# Reshaping a minibinder against adenylate kinase

The binder covers a mostly helical surface of adenylate kinase from Sphaerotilaceae, where tryptophans and other hydrophobic side chains lie among arginines.

Target sequence: MFRVQIIGGSGAGKTTLGRRLAQRHGLPFIDLDDLFWEPGWVDVGHAELARRLAPRVAGDGWVVAGNYGPTTEPLLWPRLTHLLVLDLPYPLMMRRTVWRTVWRGLTGAPCCNGNRESLRRMFDEGGVIRYLHRTWDKRHARFAGIADEPKLAHAQVERLRHPREVAAFEAQGLG

Starting binder, 79 residues: SEFEEYEKEMHFEFSEKQYRRILRKMRNFLKREFDSEKAKALIKEIEEVLKKEDLDKEKARRAVIHFMIFMLHEMFKIQ

A model of the two together, with the target as the first chain:
């Protein structure tokens, strides 16, 4: 059985890869953003996120997309079989994030537990585009060292740096 | 060409009613938020498509893709 976490910034493709891997291996797929947000962009707080996550990862097989740091790592990392780190180039991640946000704003397509993007709010400091920009350097540096984390010594850590590496990993599957 | 590269990544099909709704939203947003010559040219492109009784879906599709590219470039400027 596989217990997989996929991490990466907005635009990296965590949800697409995670959903495809979960389908291929017959595993439940959990998107942390769907557990963290309520309609109206109201977060449930980290304690409630952990409470919602725990029963979903109690079993022997699952795929989780996202990472809420100290909240989710104690629930996921001890039992991980695989950590997939989507460390794609900044220009590509920014392009995907901008287009997805604009597309959602134009079409009304929902995200994050039924929330909706707004063209007007895409320029906000709290928005996903500006968040990706201001968090990029720290996240990229952390990903470069994440395979050395002692708490992950038991897991297969795969850092995927290009769309071709993501496609190749997806084609091989988990094992 | 940049347009051709991005067009390959975008695939969408809309009804005429959906295109008109999206194009009006794009036009109103551009008028409200931008004053550049590129924005004005795009507004004109959108308005030419909207004024026809029979919407030209190919021109509507191109206008949407031009808008997506415009927004990408504007977001890179403010980063």

Nothing here comes from a binding experiment: structures and outcomes alike are computed. Each design is compared with its parent, the best design so far, and its changes are carried forward only if it improves the prediction.

## Proline in place of Arg32, valine in place of Phe67

The binder's Arg32, in helix 2, lies near the like charge of target Arg120, while Phe67, in helix 4, rests against target Val102 and Leu106. In this model, the changes appear to leave the binder far worse at binding. It cannot be placed reliably, so there are no contacts to interpret. Proline may disrupt the helix, valine may leave a cavity, or both.

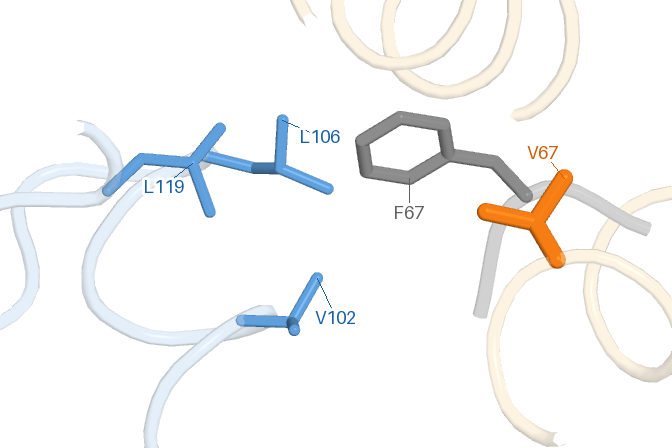
Valine (orange) in place of binder Phe67 (gray), with target Val102, Leu106 and Leu119 (blue). Here and below, any dashes link polar atoms that lie close in one sampled model; some don't hold up in repeat predictions, and the text doesn't count them.

## Alanine in place of Ile22, tryptophan in place of Phe29

In binder helix 2, Ile22 touches target Leu106, and Phe29 meets target Leu119 and Phe123. With both changes, the predicted complex is much less stable. Alanine still reaches Leu106, but tryptophan trades Phe123 for Arg120, and binder Phe67 loses Leu106. Shrinking one side chain while enlarging another probably spoils the fit along this hydrophobic edge.

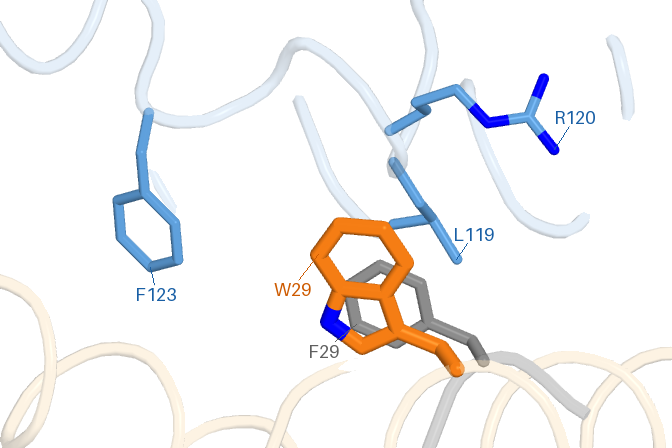
Tryptophan in place of binder Phe29, with target Leu119, Arg120 and Phe123.

## Arginine in place of Tyr6, histidine in place of Phe12

Binder Tyr6, in helix 1, lies against target Arg95 and Trp99, and Phe12, in the following loop, against target Trp103. It would seem that these changes leave predicted affinity lower. Arginine keeps only Trp99, histidine just grazes Trp103, and binder Glu9 loses its salt bridge to Arg95. More polar side chains probably cover the tryptophans less well.

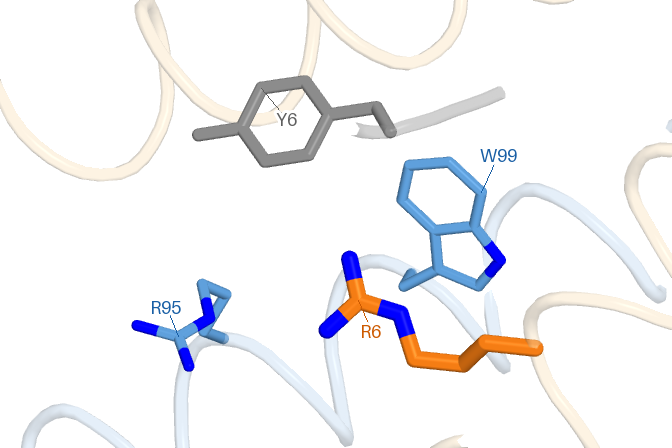
Arginine in place of binder Tyr6, with target Arg95 and Trp99 and the old binder superposed on the new pose.

## Valine in place of Met26, glutamine in place of Met71

Binder Met26, in helix 2, touches target Leu106, and Met71, in helix 4, sits among target Val102, Met122 and Phe123. Adding these changes is expected to make binding far weaker. The model finds no dependable arrangement for the complex. Burying a polar amide could be costly, as could putting a short, branched valine in a helix.

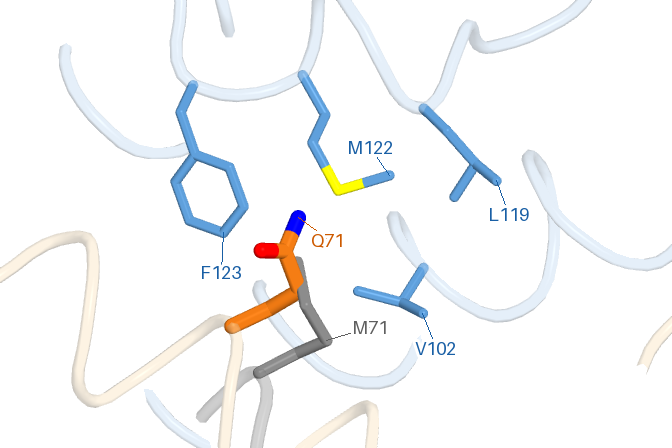
Glutamine in place of binder Met71, with target Val102, Leu119, Met122 and Phe123.

## Histidine in place of Arg32, tyrosine in place of Leu72

Binder Arg32 faces target Arg120, while Leu72, in helix 4, nestles against target Arg95, Val98 and Trp99. In this model, the pair appears to leave the binder worse at binding. Histidine makes no lasting contact, tyrosine swaps Trp99 for Met94, and binder Tyr6 also loses Trp99. The ring may be too bulky for leucine's niche.

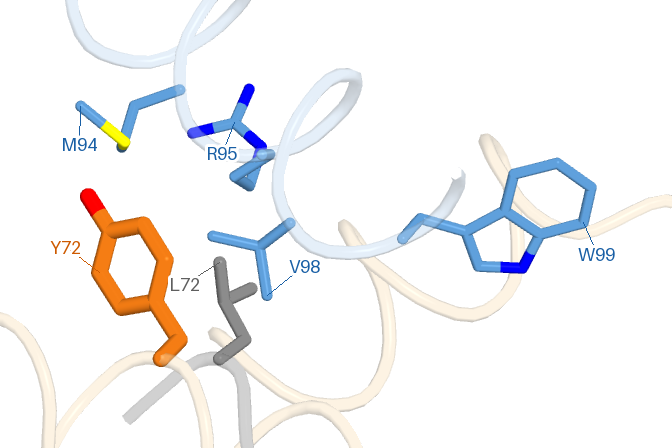
Tyrosine in place of binder Leu72, with target Met94, Arg95, Val98 and Trp99.

## Tyrosine in place of Glu9, aspartate in place of Phe14

Binder Glu9, in helix 1, forms a salt bridge with target Arg95 and touches Trp99, while the loop's Phe14 covers target Trp103 and Thr107. Assuming the binder acquires both changes, the complex is predicted to be less stable. Tyrosine moves to Trp103, and aspartate holds nothing steadily. Losing either the charge pair or the loop's aromatic contact could be responsible.

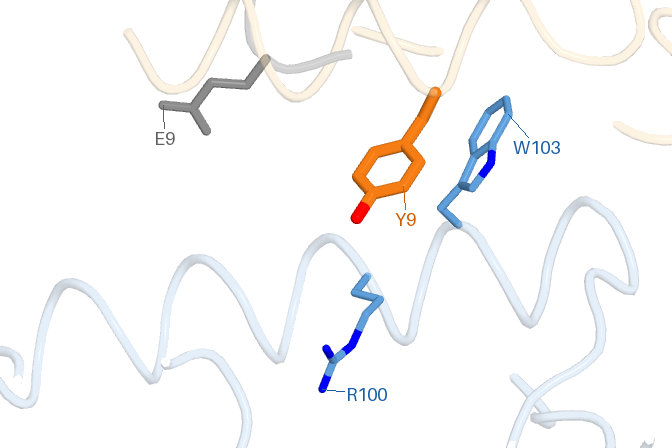
Tyrosine in place of binder Glu9, with target Arg100 and Trp103 and the old binder superposed on the new pose.

## Leucine in place of Arg21, tyrosine in place of Gln79

Binder Arg21, in helix 2, has no regular partner on the target, while the terminal Gln79 touches and hydrogen-bonds to target His133. These changes seem to leave predicted affinity about where it was, so neither is kept. Leucine stays uninvolved. Residue 79 now touches Ile129, Arg130 and His133 and makes a backbone hydrogen bond with target Tyr90, yet the wider reach brings no clear gain.

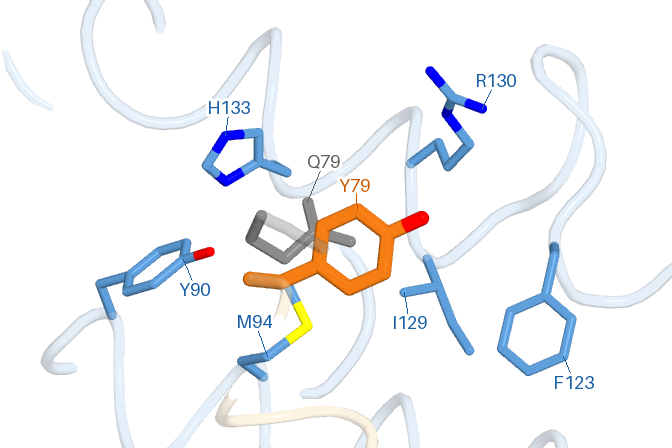
Tyrosine in place of binder Gln79, with target Tyr90, Ile129, Arg130 and His133.

## Isoleucine in place of Leu72, tyrosine in place of Phe76

In binder helix 4, Leu72 contacts target Arg95, Val98 and Trp99, and Phe76 contacts target Met94. Adding both changes should weaken binding, according to the model. Tyrosine gives up Met94 for a hydrogen bond to the backbone of target Pro91. Isoleucine loses Trp99, as tyrosine did at position 72, which suggests that leucine's particular shape matters.

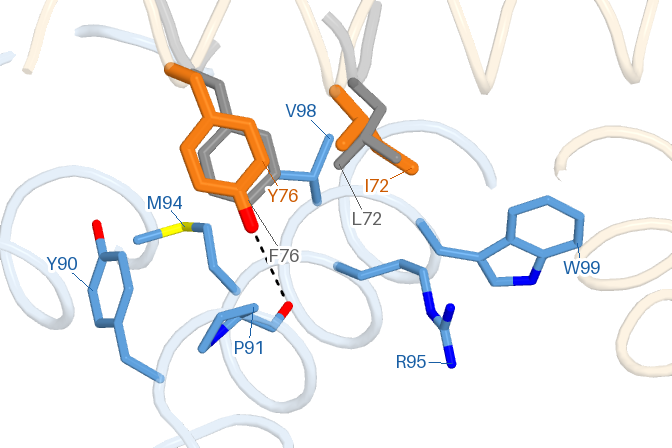
Isoleucine and tyrosine in place of binder Leu72 and Phe76, with target Pro91, Met94, Arg95, Val98 and Trp99.

## Proline in place of Ile65, leucine in place of Gln79

Binder Ile65, in helix 4, makes no persistent target contact, and Gln79 hydrogen-bonds to target His133. In this model, the changes appear to leave the binder better at binding, and this design becomes the parent. Leucine lies against target Met94, Arg130 and His133, while binder Glu2 takes over the Arg95 salt bridge from Glu9. A compact hydrophobic terminus plausibly helps, though proline, still out of contact, may act through the helix's shape.

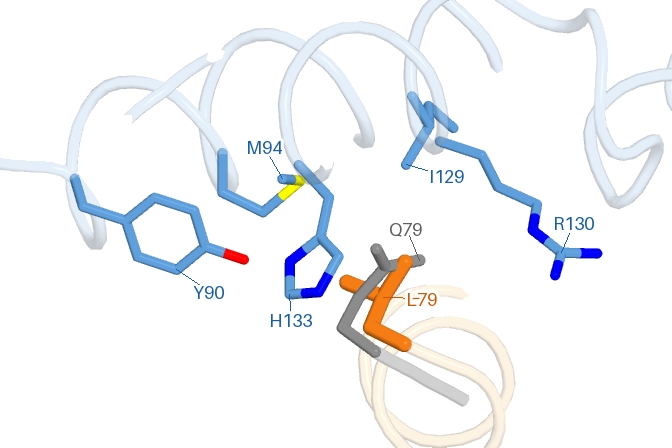
Leucine in place of binder Gln79, with target Met94, Arg130 and His133.

## Arginine in place of Lys25, glutamate in place of Arg32

Binder Lys25, in helix 2, touches target Leu106 and hydrogen-bonds to the backbone of Gly105, while Arg32 has no steady partner in this parent. With both changes, the modelled complex is about as stable as before, and the parent stays. Arginine adds a hydrogen bond to the Leu106 backbone, and glutamate forms a salt bridge with target Arg120. Competing water may leave such polar pairs worth little.

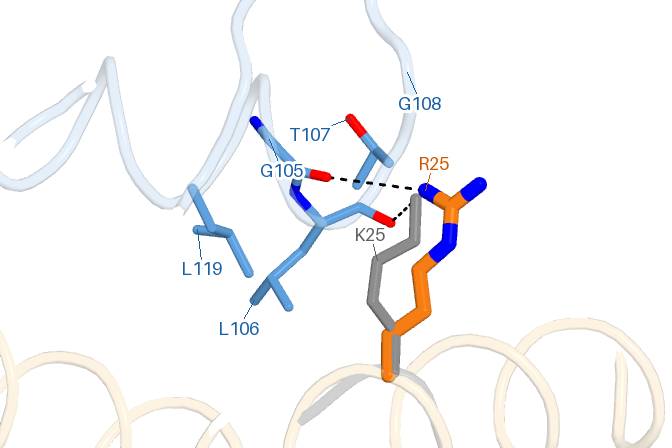
Arginine in place of binder Lys25, with target Gly105, Leu106 and Thr107.

## Aspartate in place of Ile78, glutamine in place of Leu79

At the end of binder helix 4, Ile78 touches target Phe123, and the adjoining Leu79 meets target Met94, Arg130 and His133. It would seem that these changes leave predicted affinity much lower. Aspartate makes no lasting contact, and glutamine retains only a hydrogen bond to His133. Making both residues polar probably releases this end from its hydrophobic patch.

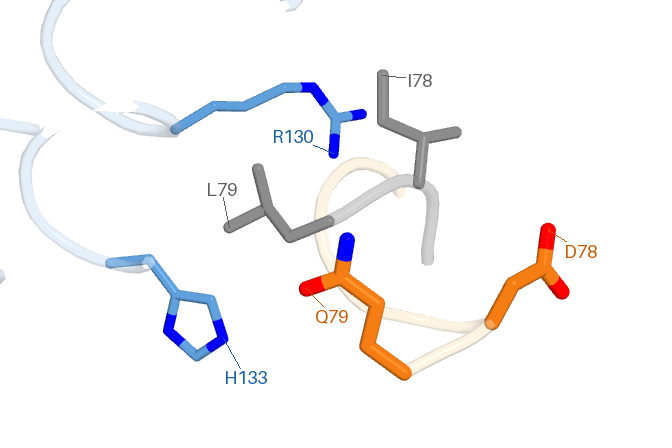
Aspartate and glutamine in place of binder Ile78 and Leu79, with target Arg130 and His133 and the old binder superposed on the new pose.

## Tyrosine in place of Met10, phenylalanine in place of Pro65

Binder Met10, in the loop after helix 1, touches target Trp103, while Pro65 stays clear of the target. Adding these changes is expected to make little difference to binding, so they are set aside. Tyrosine spreads across target Trp99, Arg100 and Trp103, and phenylalanine also reaches Trp99. The contacts don't explain why this extra coverage goes unrewarded.

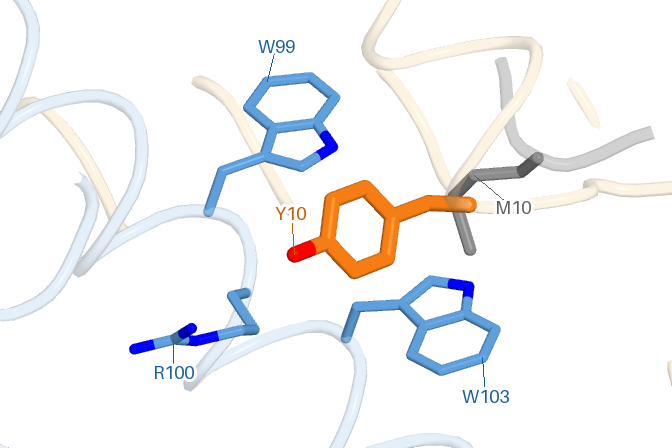
Tyrosine in place of binder Met10, with target Trp99, Arg100 and Trp103.

## Leucine in place of Glu2, proline in place of His11

Binder Glu2, in helix 1, touches target Arg95 and Trp99 and forms a salt bridge with the arginine, while the loop's His11 has no regular partner. In this model, the binder appears no better or worse at binding, and the parent stands. Leucine keeps only a nonpolar contact with Arg95, and proline brushes Trp103. This particular salt bridge looks dispensable.

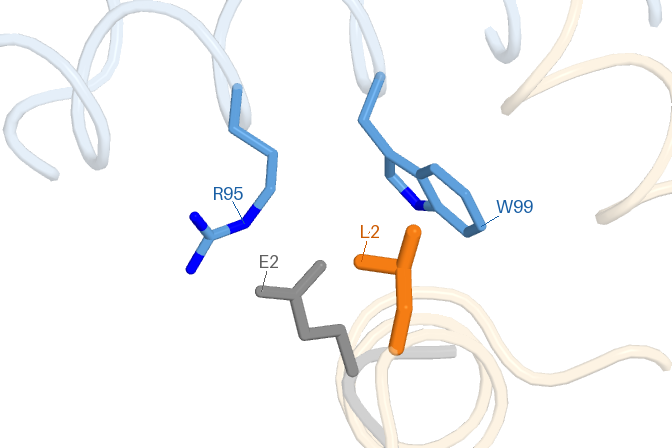
Leucine in place of binder Glu2, with target Arg95 and Trp99.

## Phenylalanine in place of Tyr6, tyrosine in place of Met10

In the parent, binder Tyr6 rests on target Trp99 and Met10 on target Trp103. Assuming the binder acquires both changes, the complex is predicted to be more stable, making this the new parent. Each ring now touches both tryptophans, Tyr10 hydrogen-bonds to the backbone of target Arg100, and binder Glu5 pairs with Arg95. Tyr10 brought no gain alongside Phe65, so the benefit may come from Phe6, or from Tyr10 in this different company.

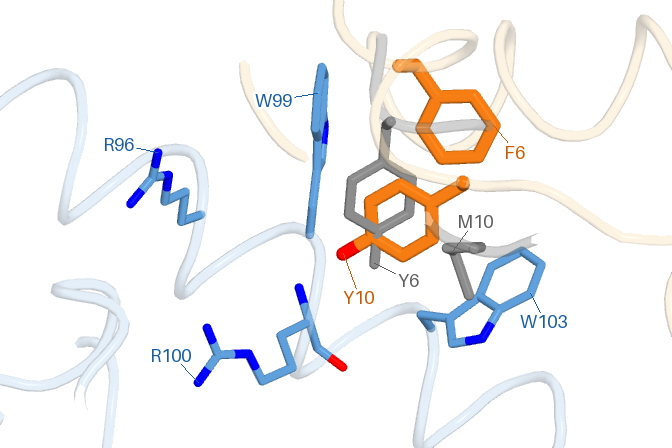
Phenylalanine and tyrosine in place of binder Tyr6 and Met10, with target Trp99, Arg100 and Trp103.

## Tryptophan in place of Phe6, serine in place of Phe14

Binder Phe6 spans target Trp99 and Trp103, and Phe14 also leans on Trp103. These changes seem to leave predicted affinity lower. Tryptophan preserves the contacts of Phe6, but serine loses hold of the target, as aspartate did earlier. That points to the missing ring at position 14, although crowding at position 6 remains possible.

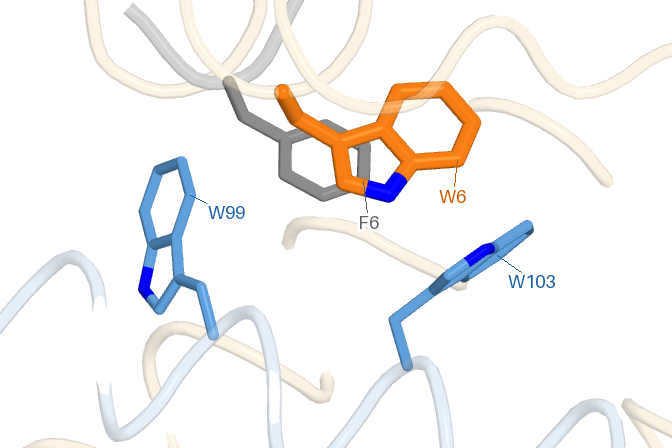
Tryptophan in place of binder Phe6, with target Trp99 and Trp103.

## Arginine in place of Lys25, serine in place of Asp35

Binder Lys25 now touches target Leu106 and hydrogen-bonds to the backbones of both Gly105 and Leu106, while Asp35, in a loop, makes no steady contact. Adding these changes should leave modelled binding much the same, so neither is kept. Serine stays unengaged, and arginine retains only the hydrogen bond to Leu106. Either basic side chain can presumably serve these backbone carbonyls.

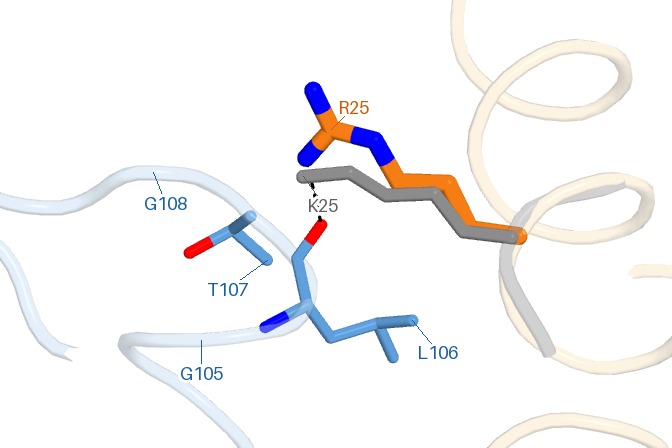
Arginine in place of binder Lys25, with target Gly105, Leu106 and Thr107.

## Arginine in place of Lys25, alanine in place of Ile78

Binder Lys25 engages target Gly105 and Leu106, and Ile78 touches target Phe123. In this model, the changes appear to leave binding essentially unaltered, and the parent is retained. Arginine keeps its hold on Leu106, while alanine loses Phe123 and only skims Arg130. Ile78's bulk thus seems optional, so the earlier loss with Asp78 and Gln79 more likely reflects the added charge, the removal of Leu79, or both.

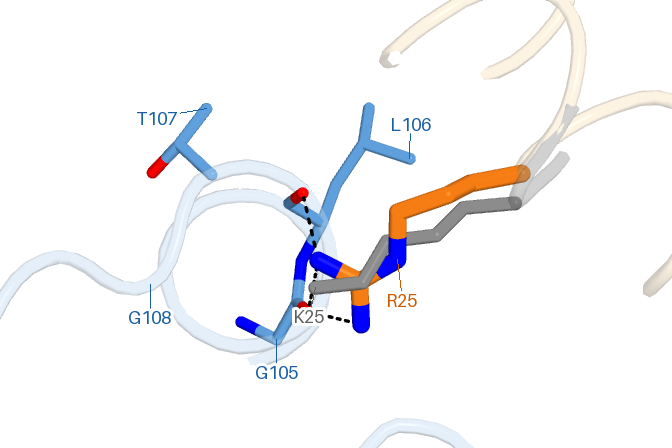
Arginine in place of binder Lys25, with target Gly105, Leu106 and Thr107.

## What this target wants from a binder

The best design carries phenylalanine in place of Tyr6, tyrosine in place of Met10, proline in place of Ile65 and leucine in place of Gln79. It is predicted to bind far better than the starting binder, with a confidently modelled interface.

Final sequence: SEFEEFEKEYHFEFSEKQYRRILRKMRNFLKREFDSEKAKALIKEIEEVLKKEDLDKEKARRAVPHFMIFMLHEMFKIL

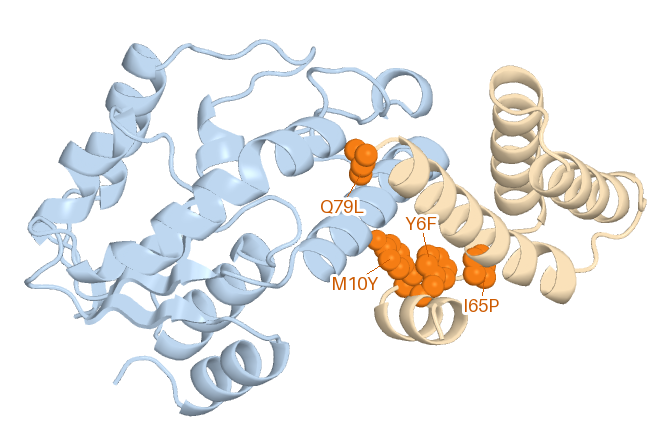
The final complex, with the target pale blue, the binder pale orange and side chains that differ from the start as orange spheres.

Because changes came in pairs, single positions are judged by inference. The predictions favor a hydrophobic face on binder helix 4, with Phe67, Met68, Met71, Leu72, Met75 and Phe76 covering the target from Met94 to Leu106 and across to Met122 and Phe123. Leucine at the binder's terminus extends that face to target His133, and binder Met26 and Phe29 flank it at target Leu106, Leu119 and Phe123.

They also favor aromatic rings around target Trp99 and Trp103, supplied by binder Phe6, Tyr10, Phe12 and Phe14. Lysine or arginine suits binder position 25, and helix 1 glutamates complement target Arg95, but added salt bridges and hydrogen bonds bring no dependable gain.

The predictions argue against polar replacements at binder positions 12, 14 and 71, a wholly polar pair at 78 and 79, and reshaping Phe29, Phe67 or Leu72. Proline needs judging site by site: it appears in an improved design at position 65, but at position 32, in helix 2, it accompanies a large predicted loss.